Target: the protease inhibitor Inh from Rhodanobacteraceae.

Target sequence: MTPLLALALLSTAQTAPAWIAGDWDPYSNAFTGLRILTVGKDSLTWHGCQNAHFDVVDAKDNTLTIRLAKNTACRLDDEPPTRIDTVRFTLRDNHCDLAVSIYASPDALARNEPAAEGLYGKSKCPSGPAAQAATNLSTTPR

Starting minibinder: MTEEEYLADLRNKLRKLKIKLVKRKAEALDEGDEDFELSELEEYILEHGDEFMEAYNEDFAGFIDDEIDKAIEAV

All structures were computer models, and the effects on binding were predicted from them rather than measured.

## Mutant 1: L46A

L46, on binder helix 2, lay against target N29 and was shortened to alanine. The mutant ranked worse than the starting design, which remained the baseline. It could not be placed reliably on the target, possibly because alanine was too short to maintain the packing.

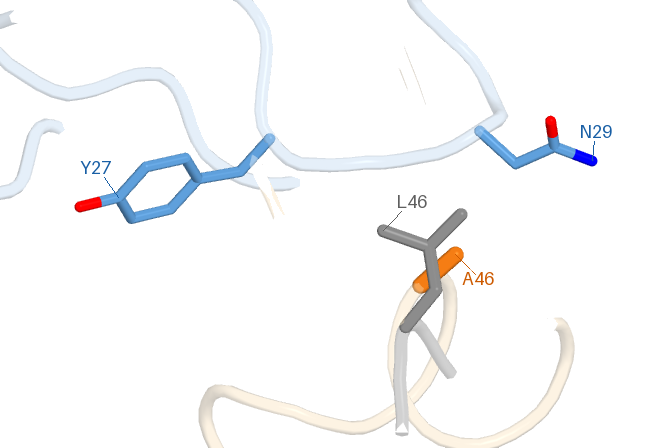
L46A near target Y27 and N29, with the old side chain gray, the new one orange and target residues blue. In every panel, a dashed line is a polar contact in that particular model; the discussion ignores those that don't recur across predictions.

## Mutant 2: I19V/D30P

On helix 1, I19 packed against target D25 and Y27, while D30 formed a salt bridge with target R35. The calculation disfavored the paired substitutions. No dependable binding mode emerged. Valine offers less packing surface, and proline removes the charge and can disrupt a helix, so either could have contributed.

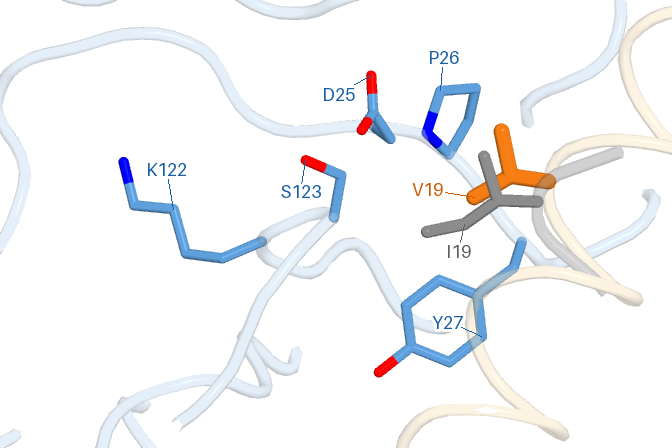
I19V with target D25, P26, Y27, K122 and S123.

## Mutant 3: L29E

Glutamate replaced L29, a helix 1 residue that only grazed target T32, G33 and R35. The modelled interaction got weaker. The binder's placement became uncertain, which the leucine's marginal contacts did not readily explain.

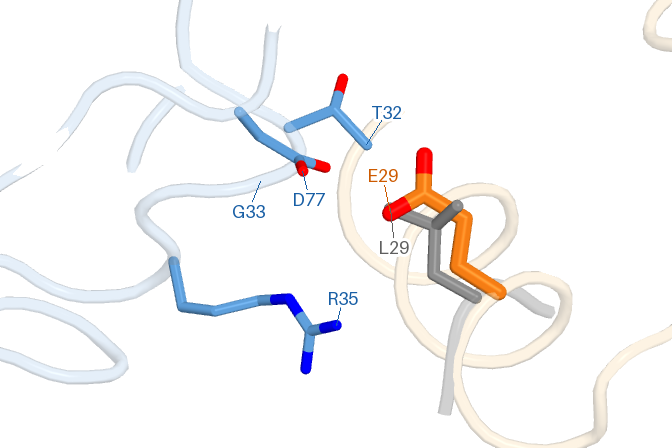
L29E with target T32, G33, R35 and D77.

## Mutant 4: K18M

K18 on helix 1, which rested against target Y27, became methionine. The modelled interface improved greatly, and this mutant became the baseline. M18 still packed against Y27, while binder E43 lost its hydrogen bond to target N29. A flexible, nonpolar side chain probably suited the aromatic ring because it covered it without bringing a charge into the interface.

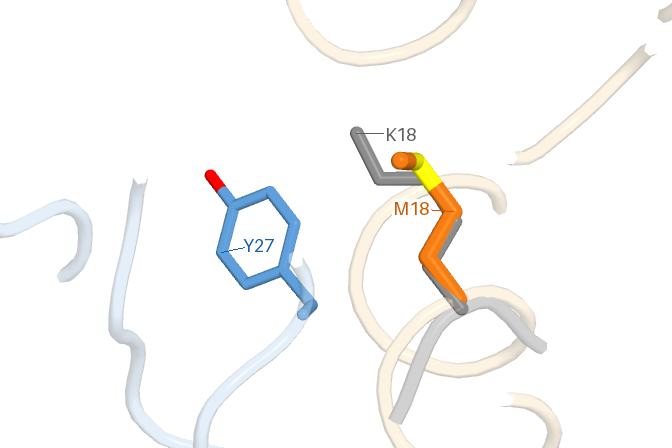
K18M beside target Y27.

## Mutant 5: R15K/A26L

Both substitutions were on helix 1. R15 packed against target Y27 and G121 and formed a salt bridge with target D97, while A26 contacted target R35. The mutant ranked far worse than the baseline, with no reliable complex. Lysine kept the charge but may have lacked the reach and flat guanidinium group of arginine; alternatively, leucine may have crowded R35.

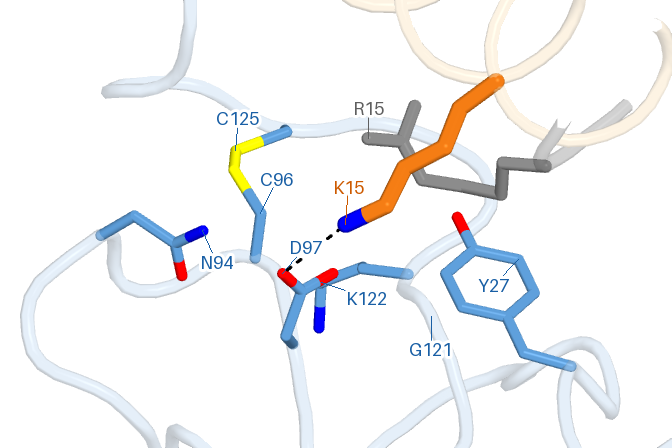
R15K among target residues including Y27, D97 and G121.

## Mutant 6: N12E/D30I/E43R/D50I

On helix 1, N12 brushed target C125 and D30 paired with target R35. On helix 2, E43 lightly touched target N29 and D50 lay against target L119. Together, the substitutions were predicted to be severely damaging. The model found no convincing arrangement. Loss of the D30 salt bridge was a plausible cause, but could not be separated from the other changes.

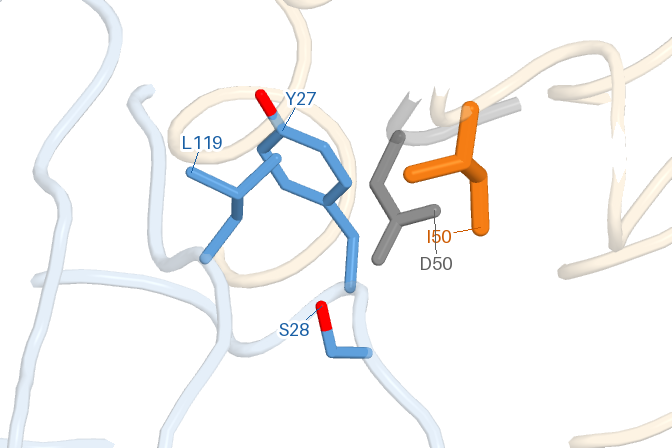
D50I laid onto the earlier design's pose, near target Y27, S28 and L119.

## Mutant 7: M18Y/D30R

These helix 1 substitutions replaced the methionine on target Y27 and the aspartate paired with target R35. The modelled interface deteriorated sharply, leaving no trustworthy contacts to inspect. Arginine at position 30 would probably repel R35, and a rigid tyrosine might not fit where methionine did.

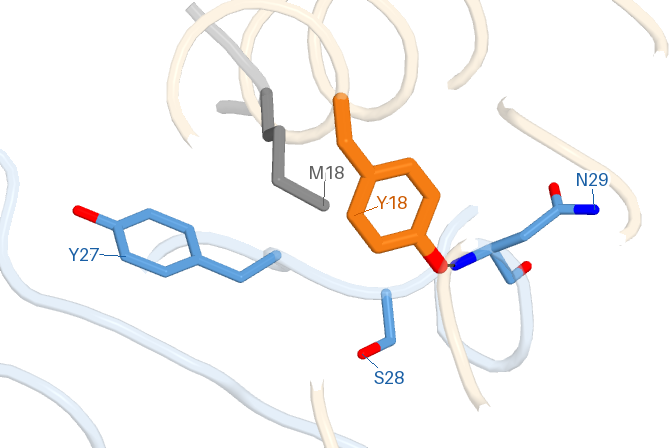
M18Y with target Y27, S28 and N29.

## Mutant 8: R15E

This substitution reversed the charge of R15, the helix 1 residue contacting target Y27, G121 and D97. It was strongly disfavored by the calculation, and the binder had no well-defined position. Glutamate likely turned attraction to D97 into repulsion and gave up the packing of the longer arginine. As a single change, it pointed directly to the importance of position 15.

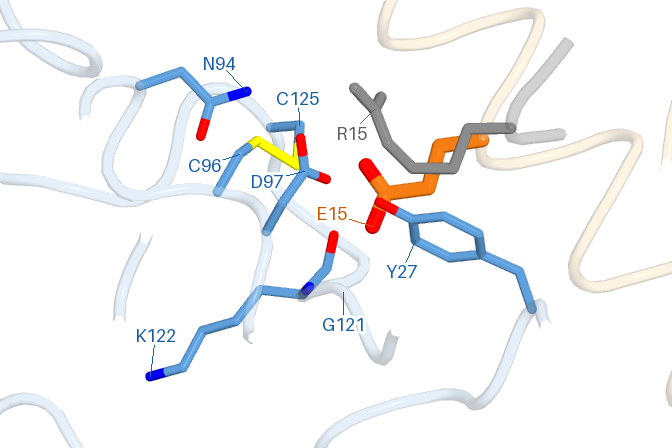
R15E among target residues including Y27, D97 and G121.

## Mutant 9: E47D/E54L/D65E/D66E

E54 on helix 2 formed a salt bridge with target R92. E47 on the same helix, and D65 and D66 on helix 3, had no lasting target contacts. The modelled interaction got stronger, and all four substitutions joined K18M in the baseline.

D47 now grazed target N29, L54 only brushed R92, and the helix 3 positions still made no stable contact. The backbone of binder M53 gained a hydrogen bond to R92. Removing the salt bridge may have freed R92 for this bond, although no substitution was tested alone.

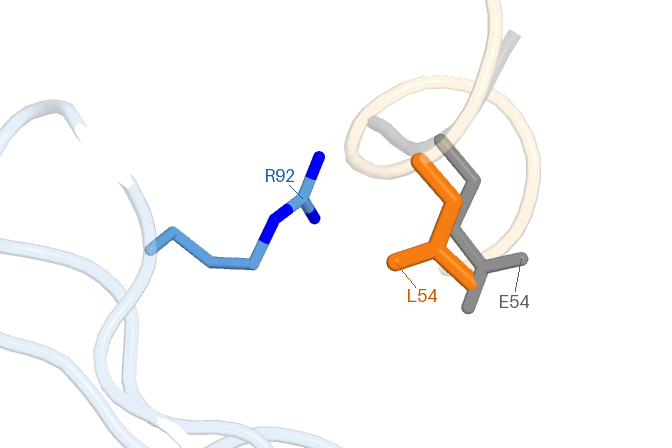
E54L beside target R92.

## Mutant 10: Y56M/A74E

Neither Y56, in a binder loop, nor A74, on helix 3, consistently touched the target. The mutant ranked worse and was not kept. The new side chains also lacked stable contacts. Elsewhere, binder N12 gained a hydrogen bond to the backbone of target C125 and binder V22 packed against target S28, while binder M53 lost its bond to target R92. These mixed changes gave no clear explanation.

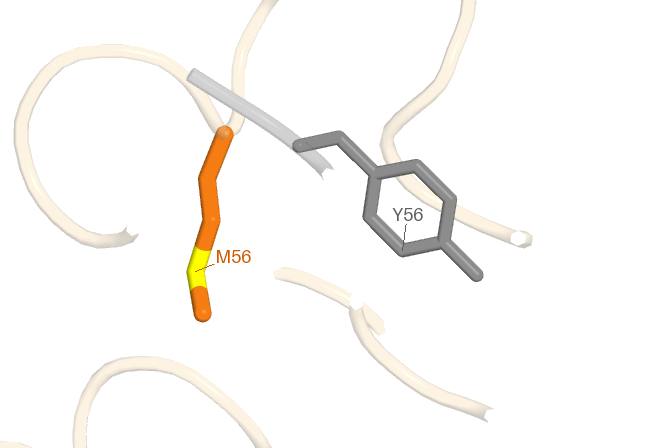
Y56M, with no target residue close enough to be drawn.

## Mutant 11: A8D

Aspartate replaced A8, a helix 1 residue without a regular target partner. The substitution was predicted to be damaging. D8 had no partner either, so contacts did not account for the result; aspartate's lower helix propensity may have mattered.

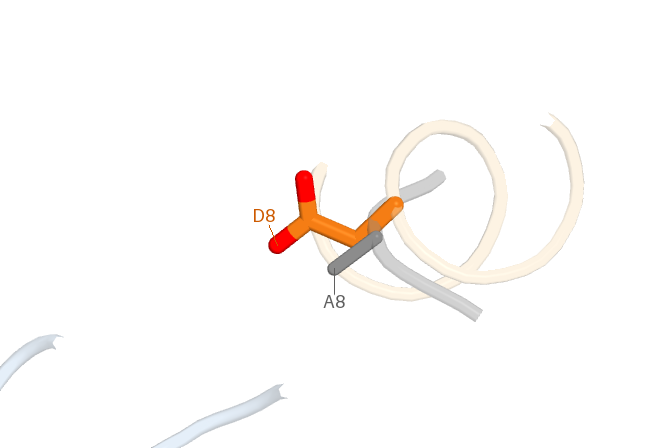
A8D, with no target residue near enough to show.

## Mutant 12: Y56M/E67L

The loop substitution Y56M was combined with E67L on helix 3; neither old residue had a persistent target contact. The calculation favored this pair, and both entered the baseline.

Neither new residue engaged the target, and binder M53 again lost its hydrogen bond to target R92, so that bond appeared dispensable. Comparison with mutant 10 suggested that E67L helped, A74E hurt, or both, for reasons the contacts did not reveal.

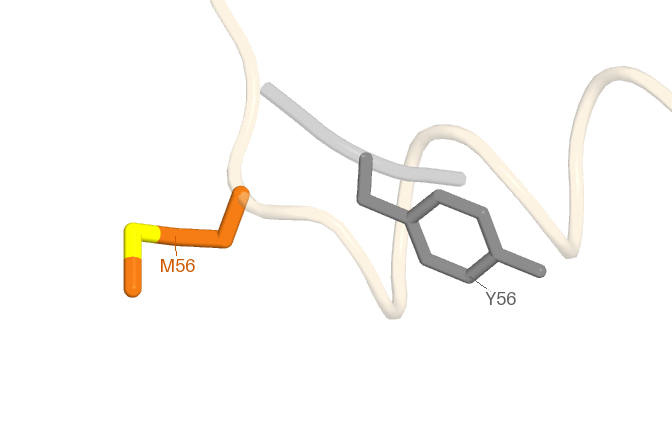
Y56M in this mutant, with no target residue within drawing range.

## Mutant 13: D47Y

D47 on helix 2, in light contact with target N29, became tyrosine. The modelled interface deteriorated relative to the new baseline. Y47 still only grazed N29, although binder R15 gained packing against target C125. The ring apparently added bulk without finding a useful surface to cover.

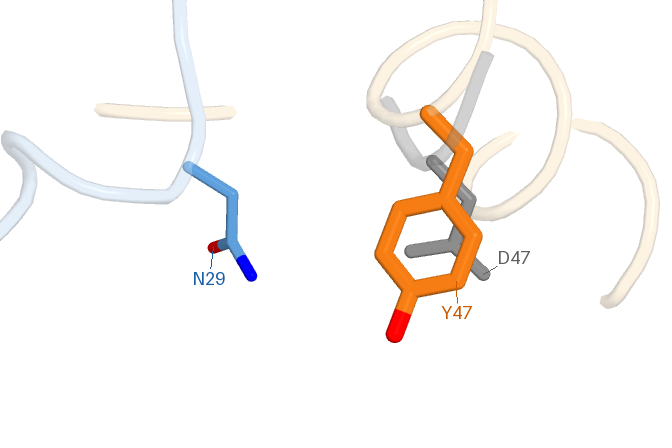
D47Y beside target N29.

## Mutant 14: N12K/R15W/K16T/K25D

Along helix 1, N12 and K16 brushed target C125 and S123, respectively. R15 engaged target Y27, G121 and D97, and K25 hydrogen-bonded to target N29. The modelled interaction became far weaker, and no credible placement was found. Tryptophan could not supply the salt bridge to D97, consistent with a need for arginine at position 15, but K25D or the other changes could also have contributed.

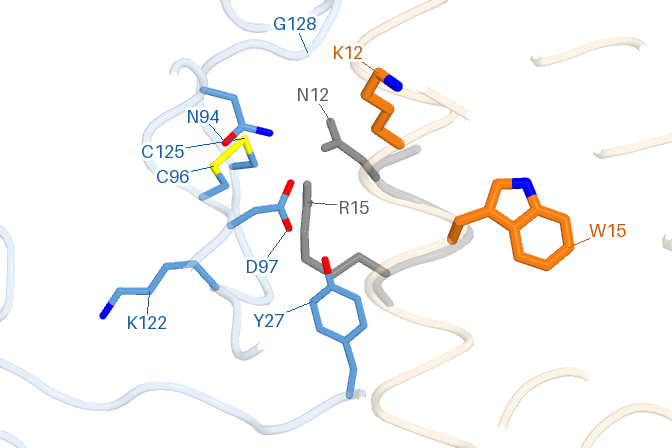
R15W and N12K laid onto the earlier design's pose, near target residues including Y27, D97 and C125.

## Mutant 15: E5I/N12Y/M18V/V22A

Early in helix 1, E5 and N12 skimmed target P129 and C125, respectively. Further along, M18 covered target Y27, and V22 sat against target P26, Y27 and T32. This mutant ranked far worse.

The binder shifted. I5 had no stable contact and Y12 packed against P129, while V18 only grazed Y27 and A22 kept Y27 alone. Binder R15 lost its packing with target Y27 and G121, as did binder I19 with target D25. New contacts from binder K23, K25 and the L29 backbone to target D25, T32 and R35, respectively, did not compensate. The smaller side chains at 18 and 22 probably loosened the fit around Y27.

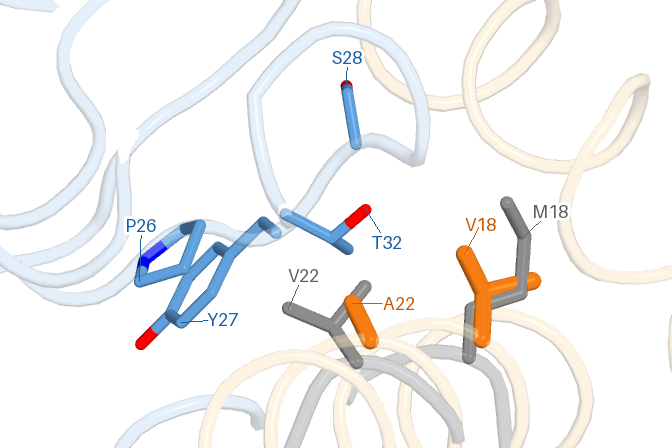
V22A and M18V, with the old binder laid onto the new pose, near target P26, Y27, S28 and T32.

## Mutant 16: E5H/N12I/I19G/L54I

E5 and N12 made only glancing contacts with target P129 and C125. I19 on helix 1 packed against target D25, Y27 and S123, and L54 on helix 2 by now lay against target R92 and L119. The combination was predicted to be highly damaging.

H5 and I12 had no stable contacts, G19 merely brushed target P26 and Y27, and I54 retained only L119. Binder M18 lost its packing on Y27. Binder R15 gained hydrogen bonds to target Y27 and the K122 backbone, and binder V22 reached target S28, but these were not enough. Glycine was a likely contributor, since it removes a packing side chain and tends to destabilize helices.

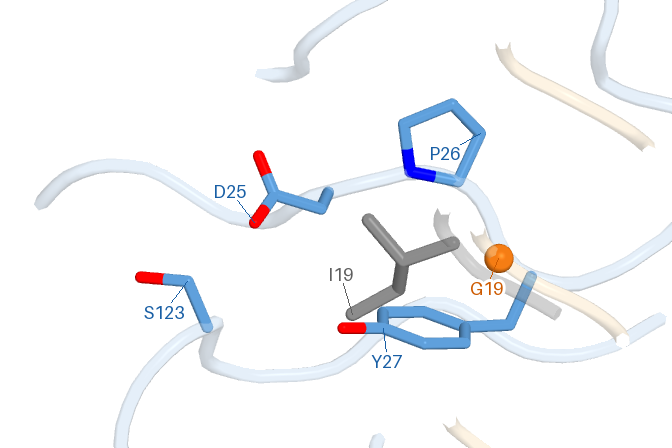
I19G with target D25, P26, Y27 and S123.

## What the predictions favored

The best design was mutant 12, carrying K18M/E47D/E54L/Y56M/D65E/D66E/E67L. It ranked far better than the start and had a confidently predicted interface.

Final sequence: MTEEEYLADLRNKLRKLMIKLVKRKAEALDEGDEDFELSELEEYILDHGDEFMLAMNEDFAGFIEELIDKAIEAV

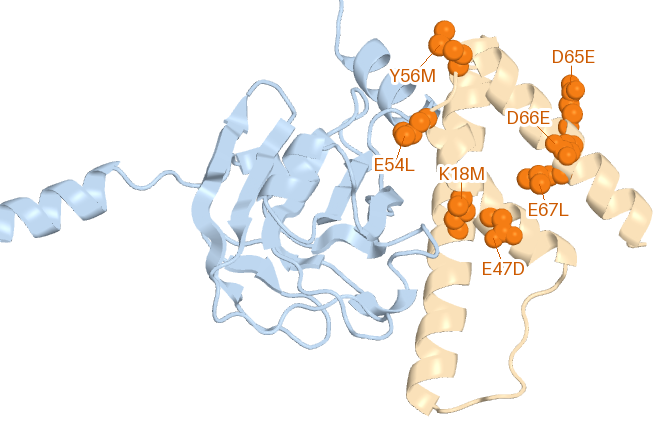
The final complex, with the target pale blue, the binder pale orange and side chains that differ from the start as orange spheres.

The predictions favored nonpolar packing around target Y27, supplied by binder M18, I19, V22 and M53. Methionine at 18 was the one gain traced to a single substitution. Salt bridges flanked this patch, from binder R15 to target D97 and from binder D30 to target R35, with the small binder A26 also against R35. Binder K25 and D50 hydrogen-bonded to target N29 and S28, respectively, while leucines at binder positions 46 and 54 covered target N29 and the target R92–L119 surface.

The calculation disfavored an acidic residue at 8, 15 or 29, alanine at 46 and tyrosine at 47. Every mutant that replaced R15 or D30, or shrank M18, I19 or V22, also ranked worse, although most of that evidence came from combined substitutions. Extra contacts elsewhere did not rescue designs that lost packing around target Y27.